The target is a bacterial ribosomal subunit interface protein, or one domain of it: MNISFTSRHFDASENLKEFSKGSVEKLEHFYDRIVSCDIVLEPTSDPKYPQKAELILKVPRKVIAVNEKAESYEKAISVAVDVATRQLKRYKQKLQEVH

The starting design is a 79-residue helical minibinder: SERARLFREAFAVVAALFEMVESGRYTPEELLALVRRLRSLIRRYKAVGGDAEQLEGQLRWNERQHRQAVREKRRGLFQ

Predicted complex (target, then binder):
């Protein structure tokens, strides 16, 4: 799986980059045919949830896009990975139901 | 709490900076005013135990935008 990391409108720390990539790498445990994941982090205009994460997953026949905002990028990424995991499980289940 | 209030105020300034830079309609002086406000809020947030790592990344990025705006004004690219 190819992983890209982009921060928009802020300088991301090395720790945040490592956390983001490591969190997304866990998705391969649920489906090993993921082609790529683009990680995009960006501030929001909502001071209550000031930090947003987008995950763009490419699988053989589908693009799964997840957007989450939270109090921190780490929390936004964690929730986004949880959401992406559920969508991957549904995608994988549909592939197994081909008849 | 004072820490939570400073956090929210700092990210309100981040939101204002984001909108200002995205619009492209600002002077170097207007941008610097918000950058200075963010810097002050970060300093105060750290003083009350706040973890400013992500806010520092916001500040550094916007300080670069200000420096670029000053250079462009000196070259006559802004009126």
């Amino acid at each position: 799986m190819n992983i890209s990391f982009t921060s928009r409108h802020f300088d991301a720390s090395e720790n945040l980059k490592e956390f983001s990539k490591g969190s997304v790498e866990k998705l391969e445990h649920f489906y090993d045919r993921i082609v790529s994941c683009d990680i995009v982090l960006e501030p929001t205009s909502d001071p209550k949830y000031p930090q947003k994460a987008e995950l763009i997953l490419k699988v053989p026949r589908k693009v799964i896009a997840v957007n989450e905002k939270a109090e921190s990028y780490e929390k936004a990424i964690s929730v986004a990975v949880d959401v992406a995991t559920r969508q991957l499980k549904r995608y994988k289940q549909k592939l197994q139901e081909v008849h | 709490s004072e820490r939570a209030r400073l956090f929210r105020e700092a990210f309100a300034v981040v939101a204002a900076l984001f909108e200002m830079v995205e619009s492209g309609r600002y002077t170097p002086e207007e941008l610097l005013a918000l950058v200075r406000r963010l810097r002050s809020l970060i300093r105060r947030y750290k003083a009350v135990g706040g973890d400013a790592e992500q806010l520092e990344g916001q500040l550094r990025w916007n300080e670069r935008q200000h420096r670029q705006a000053v250079r462009e004004k000196r070259r006559g690219l802004f009126q």

The site consists largely of target loops, including H9 to S13, T44, S45, P47, P50, E71 and S72. Strand residues E42, P43 and Q51 and helix residues N15, L16, Y73 and E74 complete it. All structures and binding changes described here are computed, and none has been checked by experiment. Each variant is made from the current lead, initially the starting design, and replaces it only if predicted binding improves.

## Variant 1: R64K

R64K exchanges one positive side chain for another in binder helix 3. The starting design has no reliably modelled placement on the target, so its contacts are unknown. Computed binding goes down. The variant cannot be placed reliably either, but the result suggests that charge alone is insufficient here.

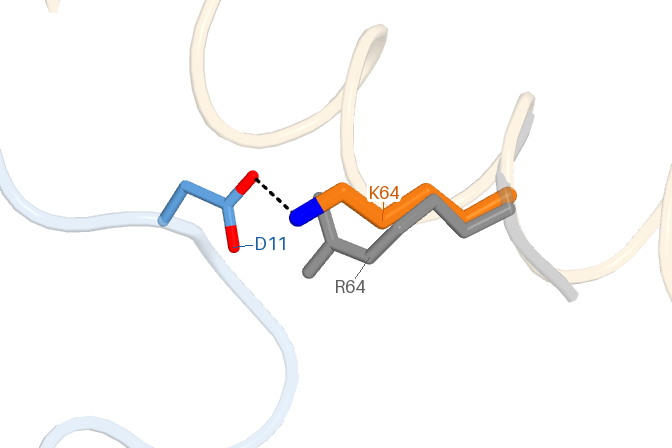
R64K is shown with the old side chain in gray, the new one in orange and target D11 in blue. Here and below, any dashes link polar atoms that lie close in one sampled model; the text goes by what most predictions agree on, which may be fewer bonds.

## Variant 2: Q58E

Q58E turns a neutral amide in helix 3, with unknown partners, into an acid of similar size. The edit is computed to be unfavorable. The binding geometry remains uncertain, so no contact explains the loss.

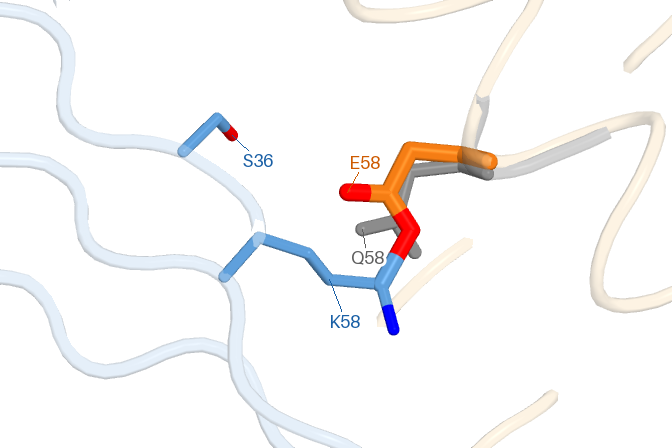
Q58E is shown near target S36 and K58, with the old binder laid onto the new pose.

## Variant 3: R64H

R64H replaces the helix 3 arginine with a shorter, mostly neutral ring. Predicted binding is reduced. No contacts can be assigned, although histidine, like lysine, lacks arginine's reach and guanidinium group.

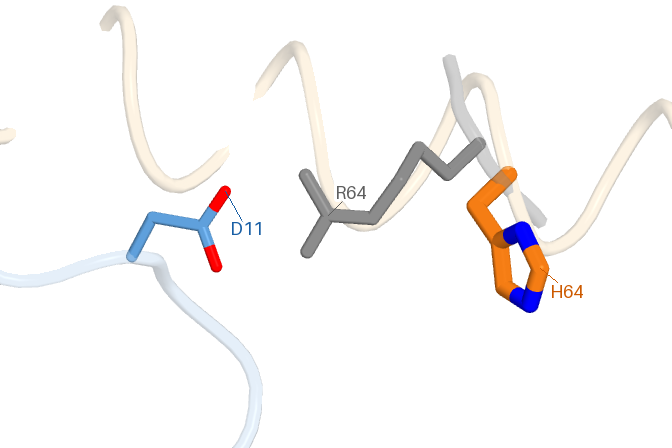
R64H is shown with target D11.

## Variant 4: E53N

E53N shortens another helix 3 side chain of unknown contacts and removes its negative charge. The result is a predicted loss. Without a dependable model of the complex, the cause stays open.

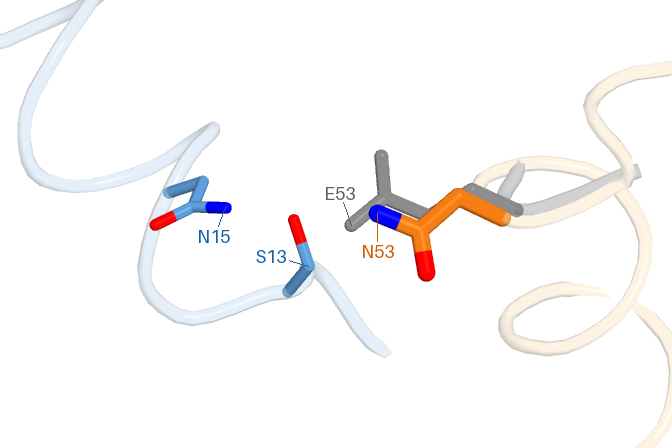
E53N is shown with target S13 and N15.

## Variant 5: A15L

A15L enlarges a helix 1 alanine whose neighbors are likewise undefined. This edit is expected to hurt. Added bulk may be responsible, but the placement is too uncertain to show a clash.

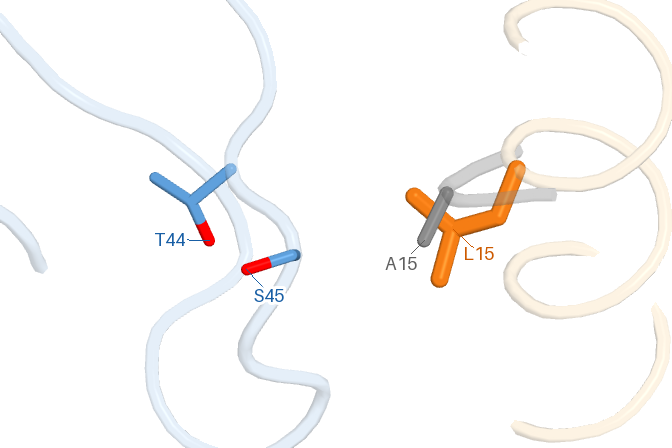
A15L is shown with target T44 and S45.

## Variant 6: Q54R

Q54R puts a long, positive side chain in place of a helix 3 glutamine with no assigned partners. Computed binding goes down, and no trustworthy contacts are available to explain why.

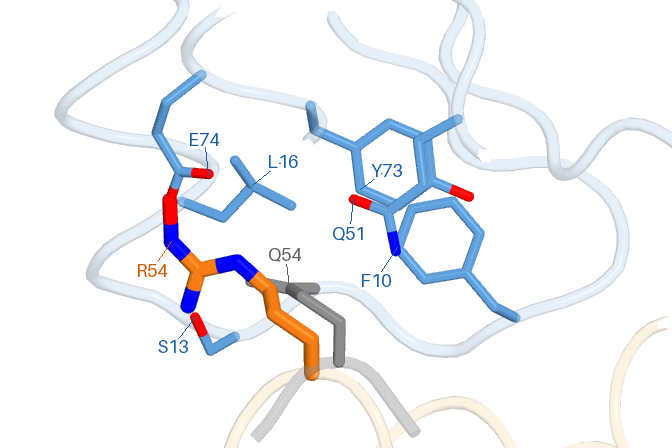
Q54R is shown among target residues including S13, L16 and Y73.

## Variant 7: F7Y

F7Y adds a hydroxyl to a helix 1 ring whose contacts are unknown. Predicted binding is improved, and the variant becomes the current lead. The binder now takes a defined position, with Y7 hydrogen bonding to the backbone of target E71. Phenylalanine's side chain cannot form this bond, which plausibly helps fix the binder's orientation.

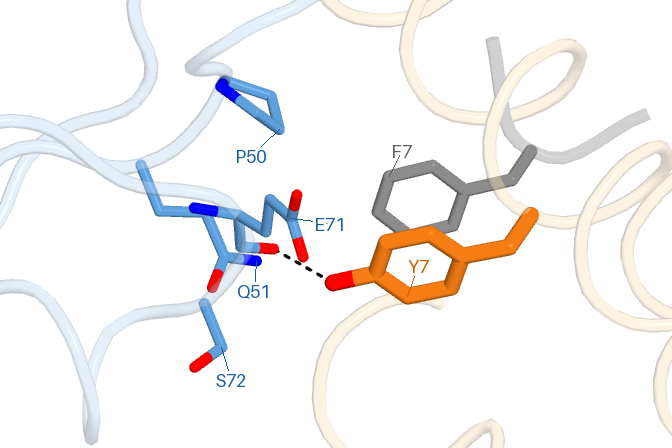
F7Y is shown with target P50, Q51, E71 and S72.

## Variant 8: E22H

E22H replaces a helix 1 glutamate that only grazes target H9. Predicted binding is essentially unchanged, so E22 stays. The histidine finds no lasting partner, and giving up so marginal a contact apparently costs little.

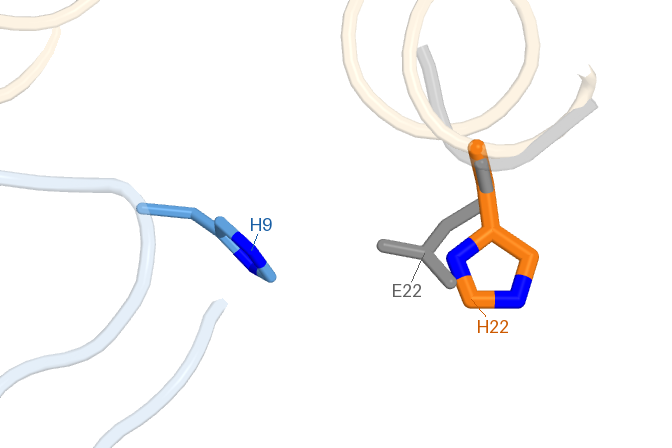
E22H is shown with target H9.

## Variant 9: W61L

W61L substitutes leucine for the helix 3 tryptophan that rests against target H9 and F10. The predicted loss is large. The binder no longer settles in a defined position, probably because leucine cannot supply the broad, flat surface that suits these two aromatic residues.

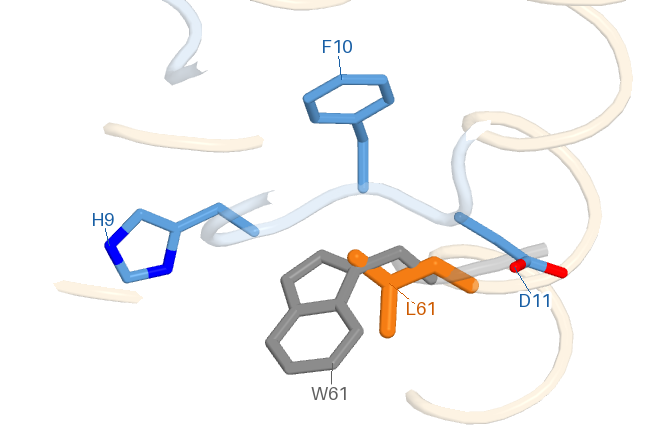
W61L is shown with target H9, F10 and D11.

## Variant 10: A15R

A15R introduces a long, charged side chain where the binder's alanine methyl sits against target S45. The edit is computed to be unfavorable. The placement becomes uncertain, and together with A15L this suggests little room beside the target loop.

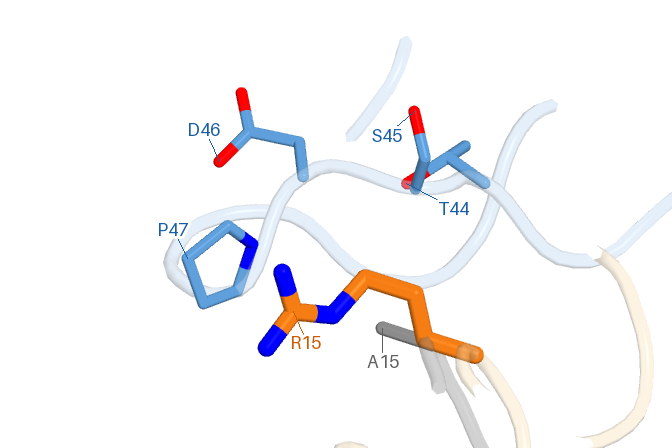
A15R is shown with target T44, S45, D46 and P47.

## Variant 11: A15V

A15V adds two methyl groups at the same contact with target S45. Computed binding goes down sharply, and the complex is no longer well defined. Valine branches close to the backbone, so it may be unable to turn its bulk away from the loop. It also suits a helix less well than alanine does.

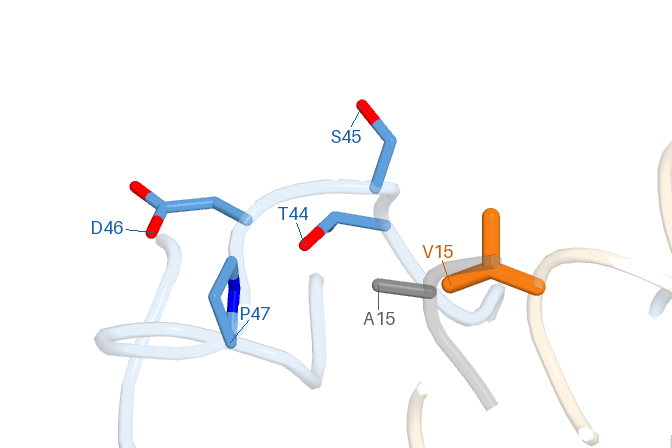
A15V is shown beside the target loop from T44 to P47.

## Variant 12: R64Y

R64Y places a neutral aromatic ring where, in the current lead, arginine forms a salt bridge with target D11. Predicted binding is greatly reduced, and the variant cannot be placed with confidence. Loss of the bridge is the likely cause. Since lysine and histidine also fall short in the starting design, guanidinium geometry may matter along with charge.

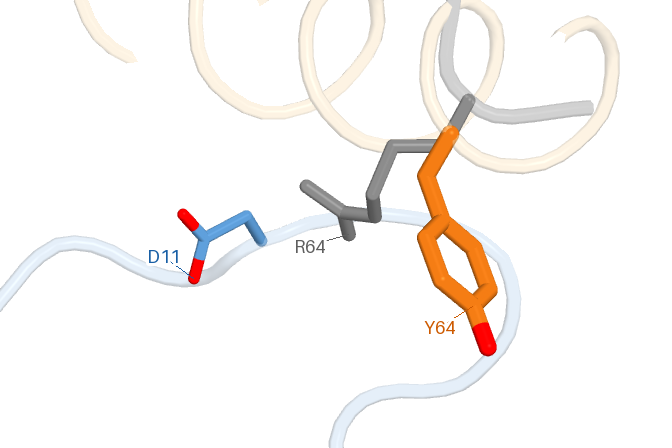
R64Y is shown with target D11.

## Variant 13: F18K

F18K swaps a helix 1 phenylalanine lying against target H9 and E42 for a flexible, positive side chain. The predicted gain is large, and the current lead becomes F7Y/F18K.

K18 packs against target H9 and P43. Elsewhere, binder Y7 gains a hydrogen bond to target Q51, and binder E22 settles against H9. Binder Q58 trades its hydrogen bond to the H9 backbone for one to target Y73. Lysine probably fits because its hydrocarbon stem preserves packing while its charged tip suits the acidic E42 nearby.

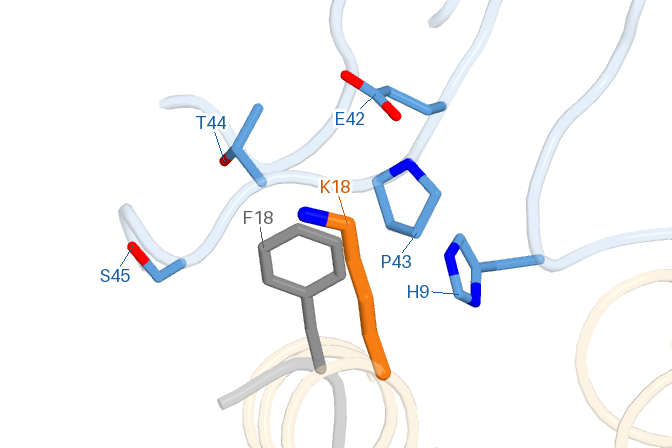
F18K is shown with target H9 and E42 to S45.

## Variant 14: E22R

E22R reverses the charge of a glutamate that now both packs against target H9 and hydrogen bonds to it. The edit is expected to hurt considerably. The binder's position becomes uncertain, perhaps because arginine disrupts the H9 contact or repels binder K18 one turn away. The tolerated E22H is a milder change, made in a design without K18.

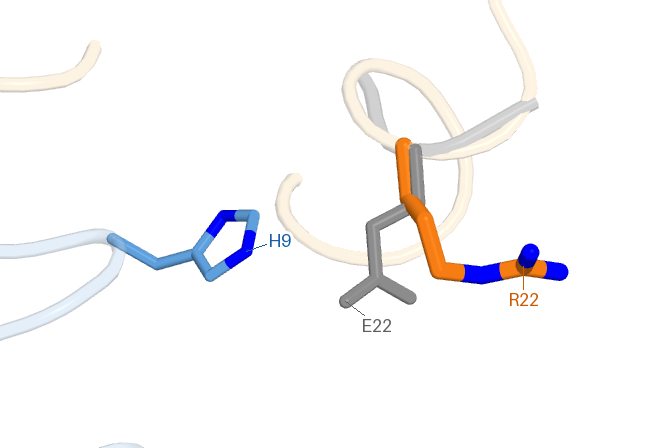
E22R is shown with target H9, the variant being laid onto the earlier design's pose.

## Variant 15: F11N

F11N puts a small amide in place of a helix 1 ring that contacts target P50 and Q51. Computed binding goes up, and the edit joins the current lead.

N11 keeps the contact with P50. Binder Q54 gains a hydrogen bond to target S13 and packing against target Y73, while binder Y7 loses its bond to Q51. Removing the bulky ring may let helix 3 seat more closely.

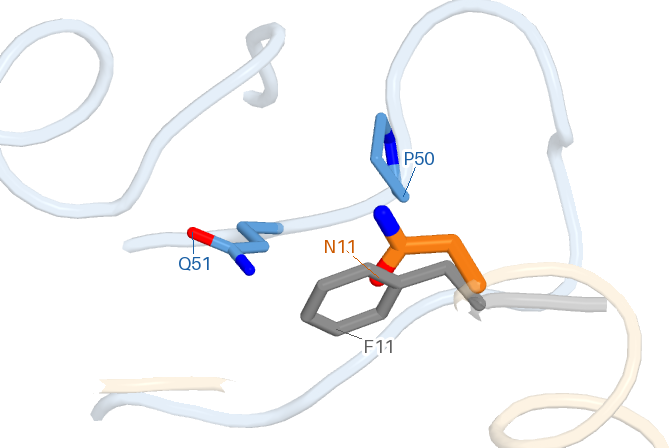
F11N is shown with target P50 and Q51.

## Variant 16: Q58S

Q58S shortens the glutamine that lies against target F10 and hydrogen bonds to target Y73. The edit is computed to be favorable and is carried forward.

S58 only brushes target H9, F10 and D11. Binder Y7 regains its bond to target Q51, and binder V21 meets H9. However, binder K18 loses its packing against target P43, and binder E22 approaches the similarly charged target E42. These mixed changes do not clearly explain the gain. A small, neutral residue may simply fit better, which would also agree with the result for Q58E.

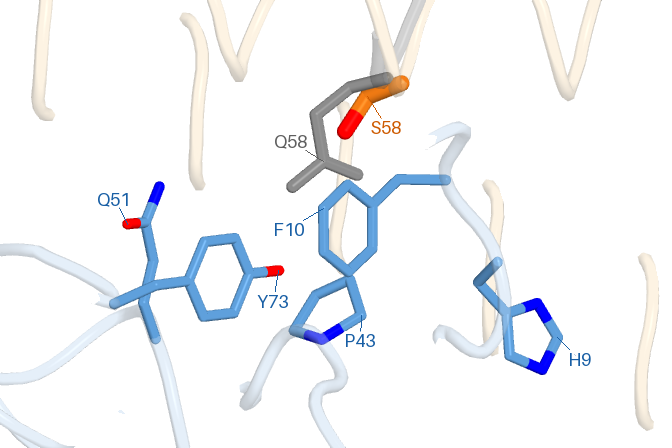
Q58S is shown with target H9, F10, P43, Q51 and Y73.

## Variant 17: A15G

A15G removes the binder methyl that touches target S45. Predicted binding stays about level, and the current lead keeps alanine. Glycine makes only glancing contact with target T44 and S45, but binder K18 again packs against target P43 and binder E19 hydrogen bonds to S45. These additions may offset the missing methyl.

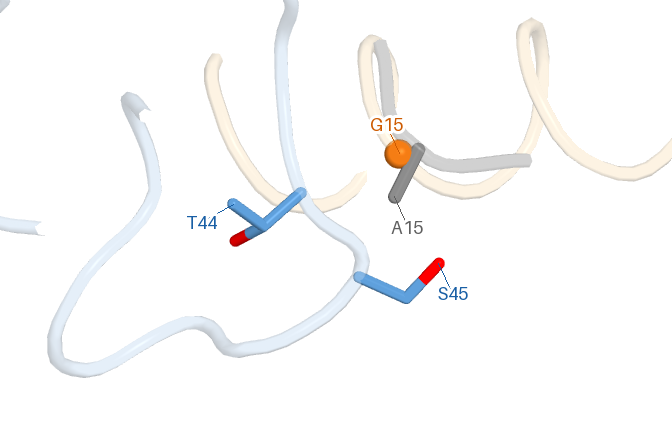
A15G is shown with target T44 and S45.

## What the target wants from a binder

The best design of the series is F7Y/F11N/F18K/Q58S, with a confidently modelled interface and a large predicted gain over the start: SERARLYREANAVVAALKEMVESGRYTPEELLALVRRLRSLIRRYKAVGGDAEQLEGSLRWNERQHRQAVREKRRGLFQ

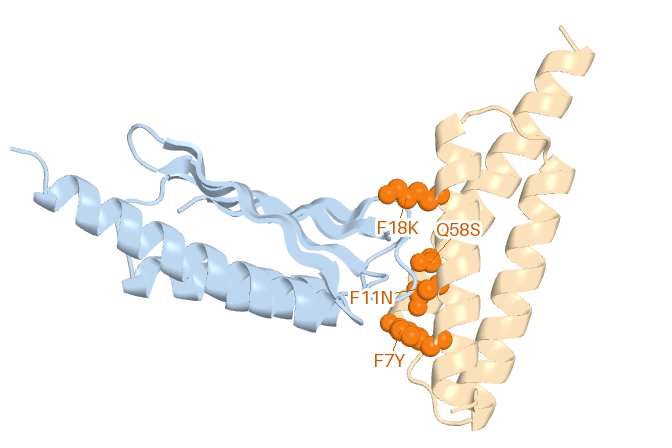
The final complex is shown with the target in pale blue, the binder in pale orange and the side chains that differ from the start as orange spheres.

On binder helix 1, the predictions favor side chains that combine packing with polar chemistry over phenylalanine at positions 7, 11 and 18. Y7 hydrogen bonds to target Q51 and the E71 backbone, and the compact N11 rests on target P50. K18 lies against target H9, forms a salt bridge with E42 and hydrogen bonds to the P43 backbone. Binder V14 and V21, neither of them varied, add packing against target P43 and H9 respectively, and binder E22 also engages H9. Position 15 is best kept as small as alanine or glycine.

On helix 3, the predictions favor tryptophan at 61 across target H9, F10 and D11, arginine at 64 paired with D11, and a small serine at 58. Binder G57, also unvaried, makes a backbone-to-backbone hydrogen bond with D11. Binder E53 and Q54 both hydrogen bond to target S13, and Q54 also packs against target L16 and Y73.

The changes to avoid, all expected to weaken binding, are added bulk at binder position 15, arginine at 22 or 54, asparagine at 53, glutamate at 58, leucine at 61, and lysine, histidine or tyrosine at 64.